The target is a CENP-V/GFA domain-containing protein from Vibrionaceae.

Target sequence: MPKQAAKQDTEPYYGQCQCGAVKFCITPPTSFCSHCHCYYCQQSHGAAFVTWVGSYEDKVDIQVSTNAKVQWYQSSEFSQRGFCSNCGSRMFFKSSMCLGELHVARALIAGDIDRQPEQHDFYDQNPKWSIAKDHLPAVMTTDEALARYKQIPNGK

Starting binder: VTDEKILLTVEQYERVLEFNAERIRARFGDPEEFRRRFRQALRALRRDYALLPGEDRERARRLYARFRREHAR

Every structure and binding outcome here is a computed prediction, not a measurement.

The first mutant combines R27K and R37M, and predicted affinity falls. In the starting design, the binder's Arg27 forms a salt bridge with the target's Glu101. Arg37, in the binder's second helix, lies against the target's Tyr56 and pairs with Asp58, despite a nearby Lys59. Methionine cannot keep that charge pairing, which may explain the loss, but the mutant has no reliable modelled pose and neither mutation is tested alone.

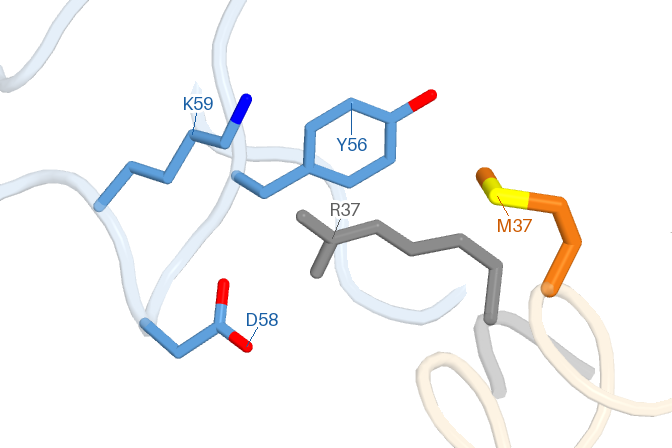
R37M beside the target's Tyr56, Asp58 and Lys59, with the old side chain gray, the new one orange and target residues blue. The close-ups each come from a single predicted structure, whose polar contacts are dashed; the text counts only contacts that most of the models share.

With F19N and L45Y, predicted affinity holds steady. Phe19, in the binder's first helix, rests against the target's Met97, Glu144 and Arg148, whereas asparagine only grazes Met97 and Arg148. Tyrosine at 45 likewise loosens the contact with the target's Leu99. The binder's Ile6 picks up the target's Gln74, perhaps compensating, but the starting sequence remains the working design.

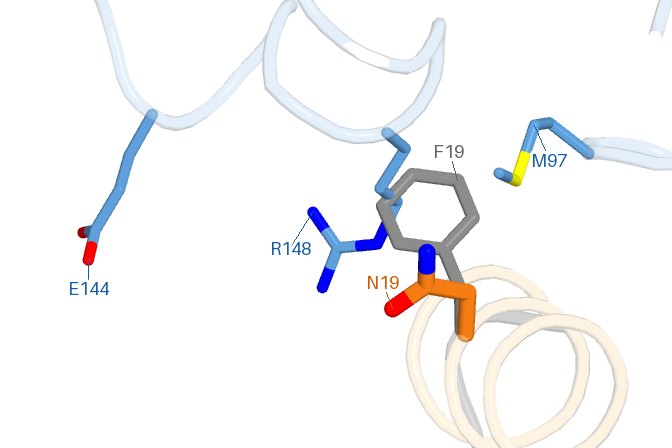
F19N with the target's Met97, Glu144 and Arg148.

R15L also leaves predicted affinity about where it was. Arginine at this first-helix position only brushes the target's Met97, and leucine settles against it. The hydrophobic pairing is sensible, but apparently worth too little to matter.

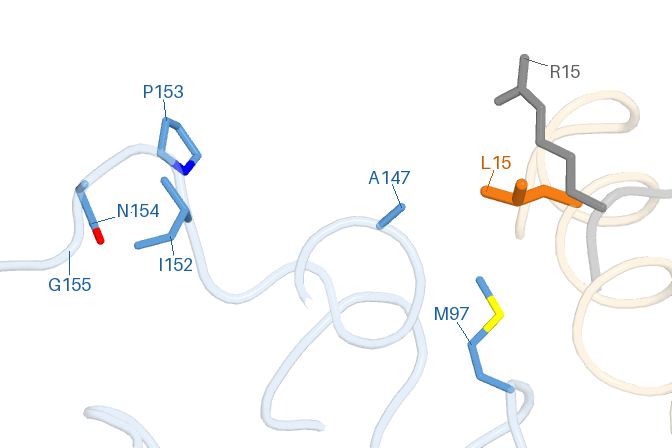
R15L with the target's Met97, Ala147 and Ile152 through Gly155.

Predicted affinity falls when R37H is paired with A41W, and the model cannot place the binder with confidence. Histidine is shorter than arginine and mostly uncharged, a poor substitute in the salt bridge to the target's Asp58. One helical turn along, the binder's Ala41 sits against the target's Leu99, where tryptophan may not fit. Either mutation could be responsible.

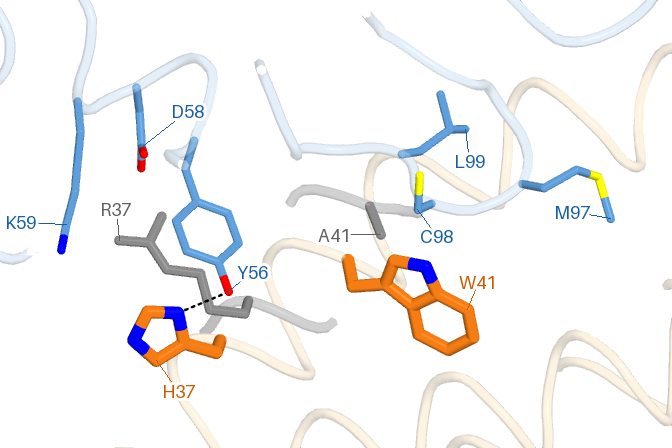
R37H and A41W with the target's Tyr56, Asp58, Lys59 and Met97 through Leu99.

Q12G with A41N lowers predicted affinity too. The binder's Gln12 hydrogen-bonds to the target's Glu77 and leans on Phe78. Glycine offers neither contact and tends to loosen a helix, while asparagine at 41 would put a polar group against the target's Leu99. With no dependable pose, these remain inferences.

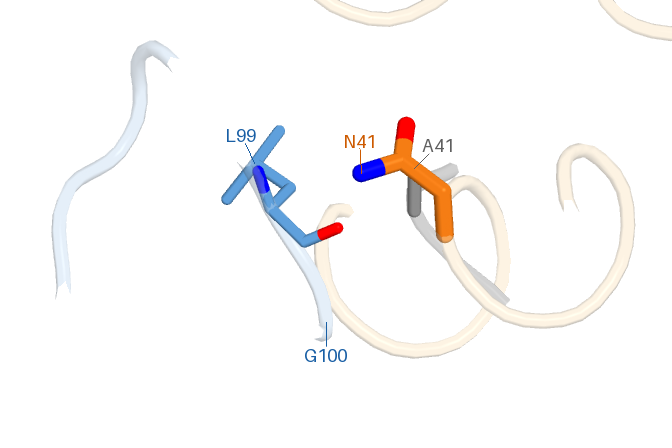
A41N, laid onto the earlier design's pose, near the target's Leu99 and Gly100.

Next come F19L and R37K, and predicted affinity falls, again without a trustworthy pose. Lysine keeps the positive charge but lacks arginine's flat guanidinium group, which suits both the ring of the target's Tyr56 and the carboxylate of Asp58. Since binder position 19 tolerated asparagine earlier, R37K is the likelier cause, though it is not isolated.

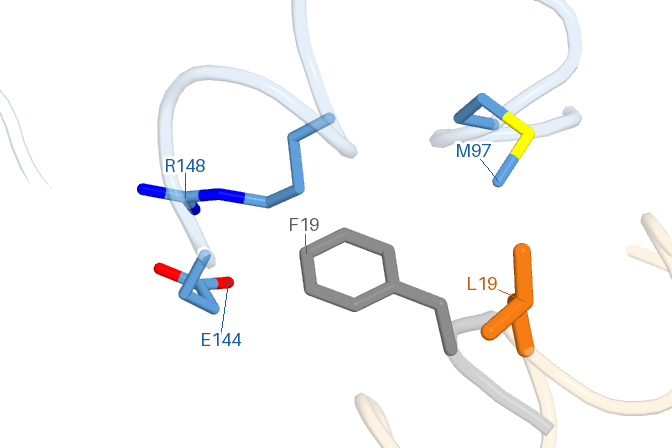
F19L with the target's Met97, Glu144 and Arg148.

The pair F19E and N20F brings a drop in predicted affinity and leaves the binding geometry uncertain. The binder's Asn20 hydrogen-bonds to the target's backbone at Ser96 and Leu99, and also packs against Leu99. Phenylalanine is bulkier and cannot make those bonds. Glutamate at 19 could add to the trouble by bringing a negative charge near the target's Glu144.

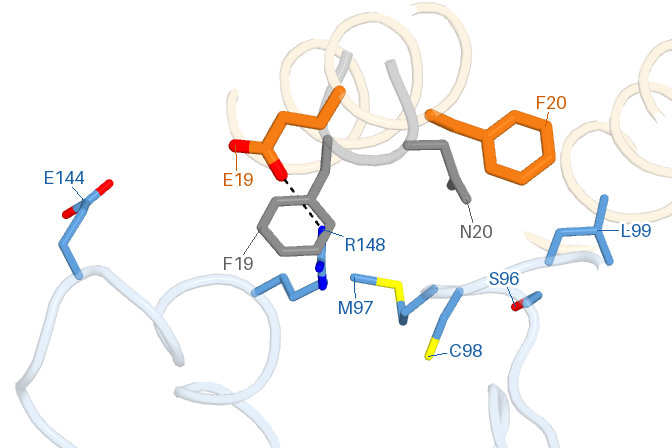
N20F and F19E with the target's Ser96 through Leu99, Glu144 and Arg148.

With R57E and A65E, predicted affinity rises sharply. Both positions lie in the binder's third helix, and neither keeps a steady contact with the target before or after. The gains appear near the binder's N-terminus, where Val1 now meets the target's Phe83 and Ile6 meets Gln74 and Gln80. The mutations may act indirectly, through the fold or by making this arginine-rich binder less positive, but the contacts do not reveal how. Both enter the working design.

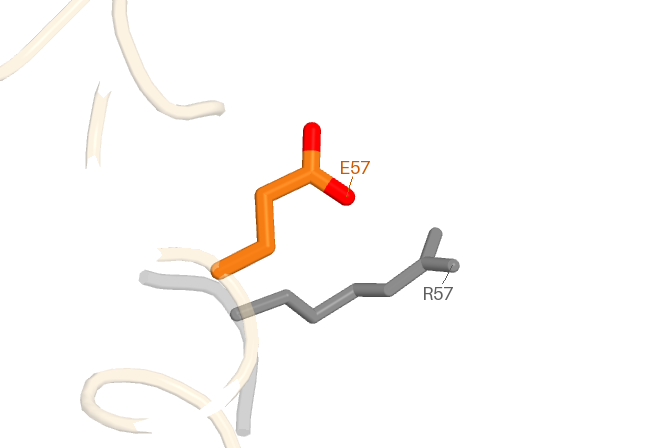
R57E, with no target residue close enough to be drawn.

D48N sends predicted affinity steeply down. Asp48, in the binder's second helix, forms a salt bridge with the target's Lys94, although it also lies near the target's Glu57. Asparagine has almost the same shape but no charge, and hardly reaches Lys94. The binder's Val1 also loses the target's Phe83. The salt bridge seems to be worth much more than any relief from repulsion.

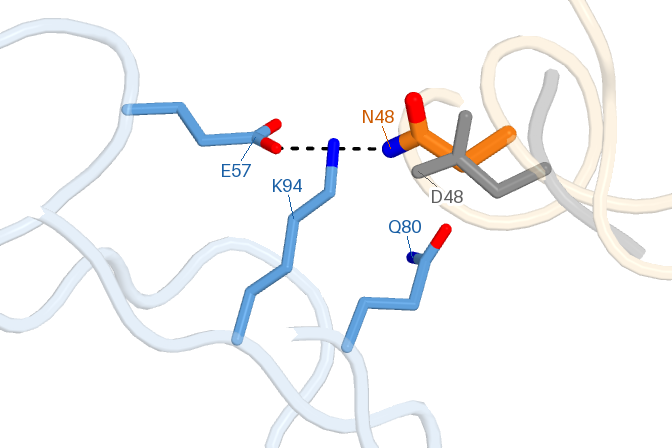
D48N with the target's Glu57, Gln80 and Lys94.

Predicted affinity rises with F28H, in the loop after the binder's first helix. Phenylalanine simply packs against the target's Tyr56. Histidine keeps that ring contact and adds a hydrogen bond, a plausible source of the gain, since tyrosine offers a hydroxyl as well as an aromatic face. The binder's Arg27 gives up its salt bridge to the target's Glu101, apparently an affordable loss. His28 joins the working design.

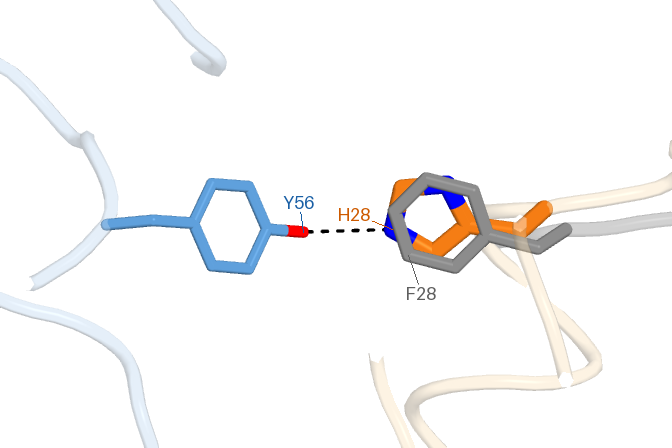
F28H beside the target's Tyr56.

R15L returns on this new background, and predicted affinity is essentially unchanged. The binder's Arg15 has no lasting contact here, and leucine again packs against the target's Met97. As before, the added contact brings no clear benefit, so arginine stays.

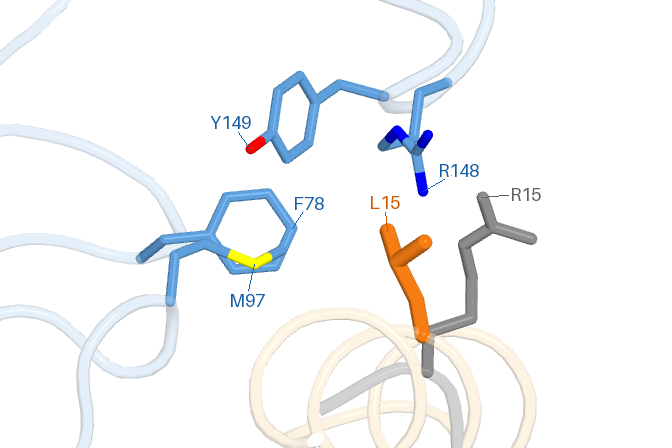
R15L with the target's Phe78, Met97, Arg148 and Tyr149.

Combining Q12E and N20S makes predicted affinity fall. Glutamate at binder position 12 touches the target's Phe78, but trades the hydrogen bond with Glu77 for a meeting of like charges. Serine at 20 seems too short to keep asparagine's backbone bonds, and only skims the target's Ser96 and Leu99. A new hydrogen bond from the binder's Tyr49 to the backbone of Phe78 does not make up the difference.

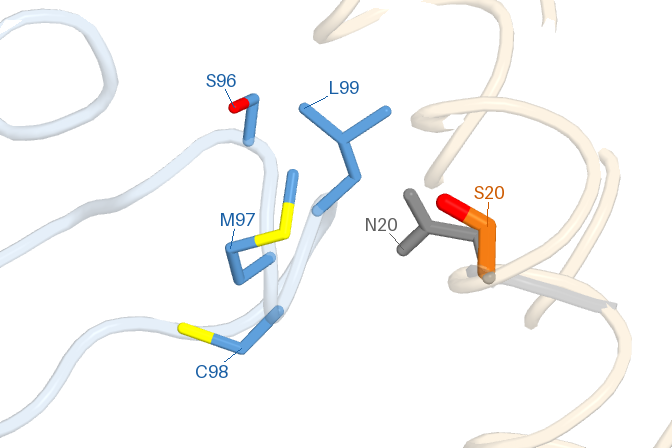
N20S with the target's Ser96 through Leu99.

A26R makes no real difference to predicted affinity. Ala26, late in the binder's first helix, has no regular partner on the target. Arginine gets just within reach of the target's Glu144 without forming a salt bridge, so the extra charge appears to accomplish little and is not kept.

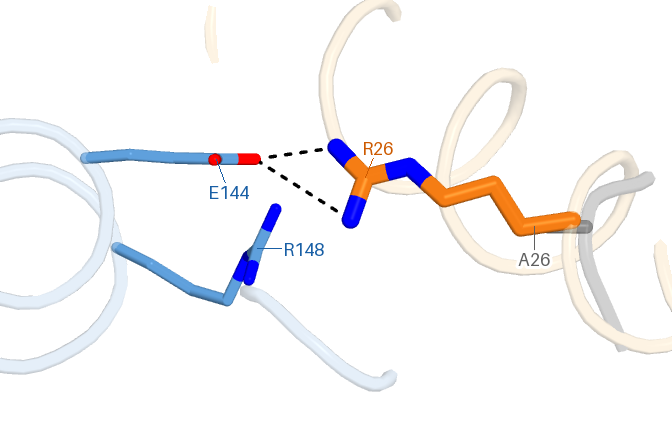
A26R near the target's Glu144 and Arg148.

R23M produces a large fall in predicted affinity. From the first helix, the binder's Arg23 packs against the target's Cys98 and forms a salt bridge with Glu101. Methionine does neither, making only glancing contact with Met97 and Arg148. The binder's Arg27 resumes its pairing with Glu101 but does not rescue the mutant, suggesting that the position of the charge matters.

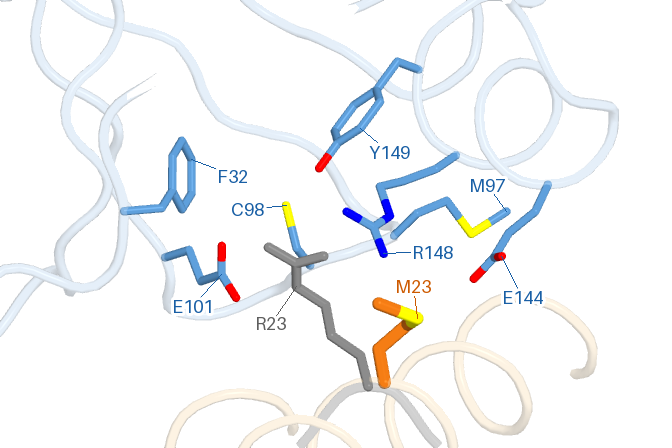
R23M with nearby target residues, including Met97, Cys98, Glu101 and Arg148.

For N20S with Q40L, predicted affinity falls a long way. Serine again forfeits the hydrogen bonds to the target's backbone at Ser96 and Leu99. The binder's Gln40 packs against the target's Gly100, whereas leucine lies against charged Asp58, a poor match for a hydrocarbon. The binder's Ala44 also loses the target's Leu99. Every mutant that replaces Asn20 has fared worse, though always with a second mutation present.

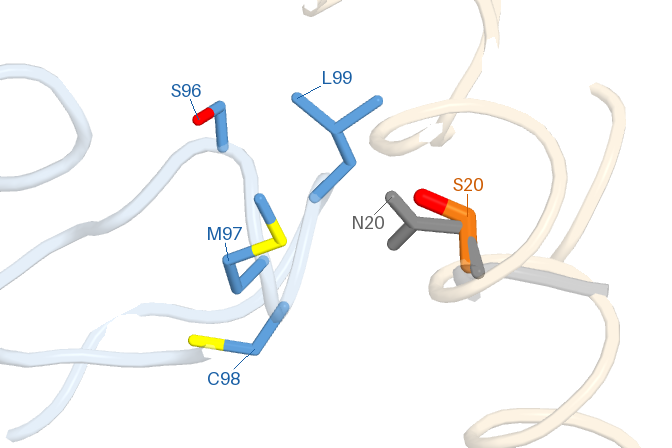
N20S with the target's Ser96, Met97, Cys98 and Leu99.

A41I on its own lowers predicted affinity. Isoleucine still packs against the target's Leu99, but the binder's Val1 and Ile6 lose the target's Phe83 and Gln80. The binder's Phe19 gains the target's Ala147, while its Glu22 moves near the like-charged Glu144. The larger side chain probably nudges the binder out of position, consistent with the poor results for mutants carrying tryptophan or asparagine here.

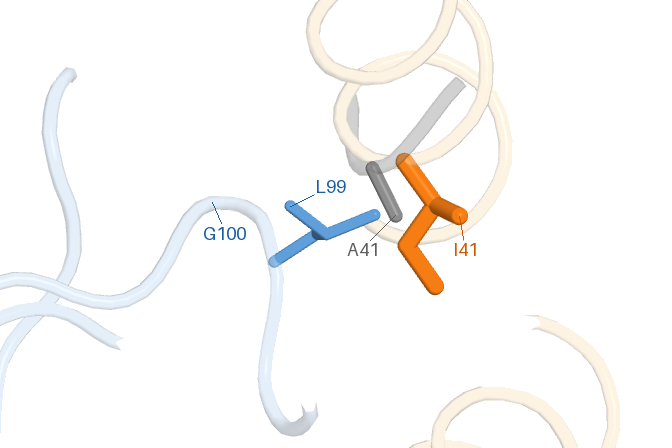
A41I with the target's Leu99 and Gly100.

The best design carries R57E, A65E and F28H. Its modelled interface is confident, and its predicted affinity is far above that of the start.

Final binder: VTDEKILLTVEQYERVLEFNAERIRARHGDPEEFRRRFRQALRALRRDYALLPGEDEERARRLYERFRREHAR

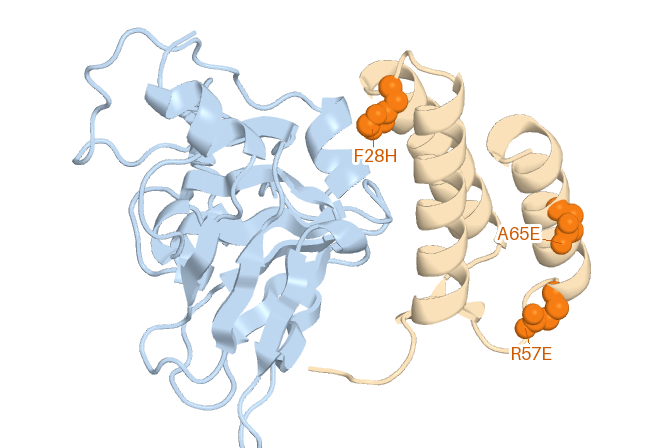
The final complex, with the target pale blue, the binder pale orange and the side chains that differ from the start as orange spheres.

The predictions favor a binder that fits closely around the target's loop from Ser96 to Gly100. That means a small alanine at binder position 41, with Val16, Ala44, Leu45 and Tyr49 also gathered around the target's Leu99, and probably asparagine at 20 to bond with the loop's backbone. They most clearly favor a positive Arg23 facing the target's Glu101 and a negative Asp48 facing its Lys94. At the target's Tyr56, they prefer a ring that can also hydrogen-bond, as the binder's His28 does.

On evidence from paired mutations, Arg37, Gln12 and Gln40 are also worth keeping in the binder. So are the glutamates at 57 and 65, whose joint benefit comes with N-terminal contacts to the target's Gln74, Gln80 and Phe83. Binder positions 15 and 26 look tolerant but unrewarding. The changes to avoid are neutralizing 23 or 48, enlarging 41 and, less certainly, replacing Asn20 or placing an acid beside the target's Glu77.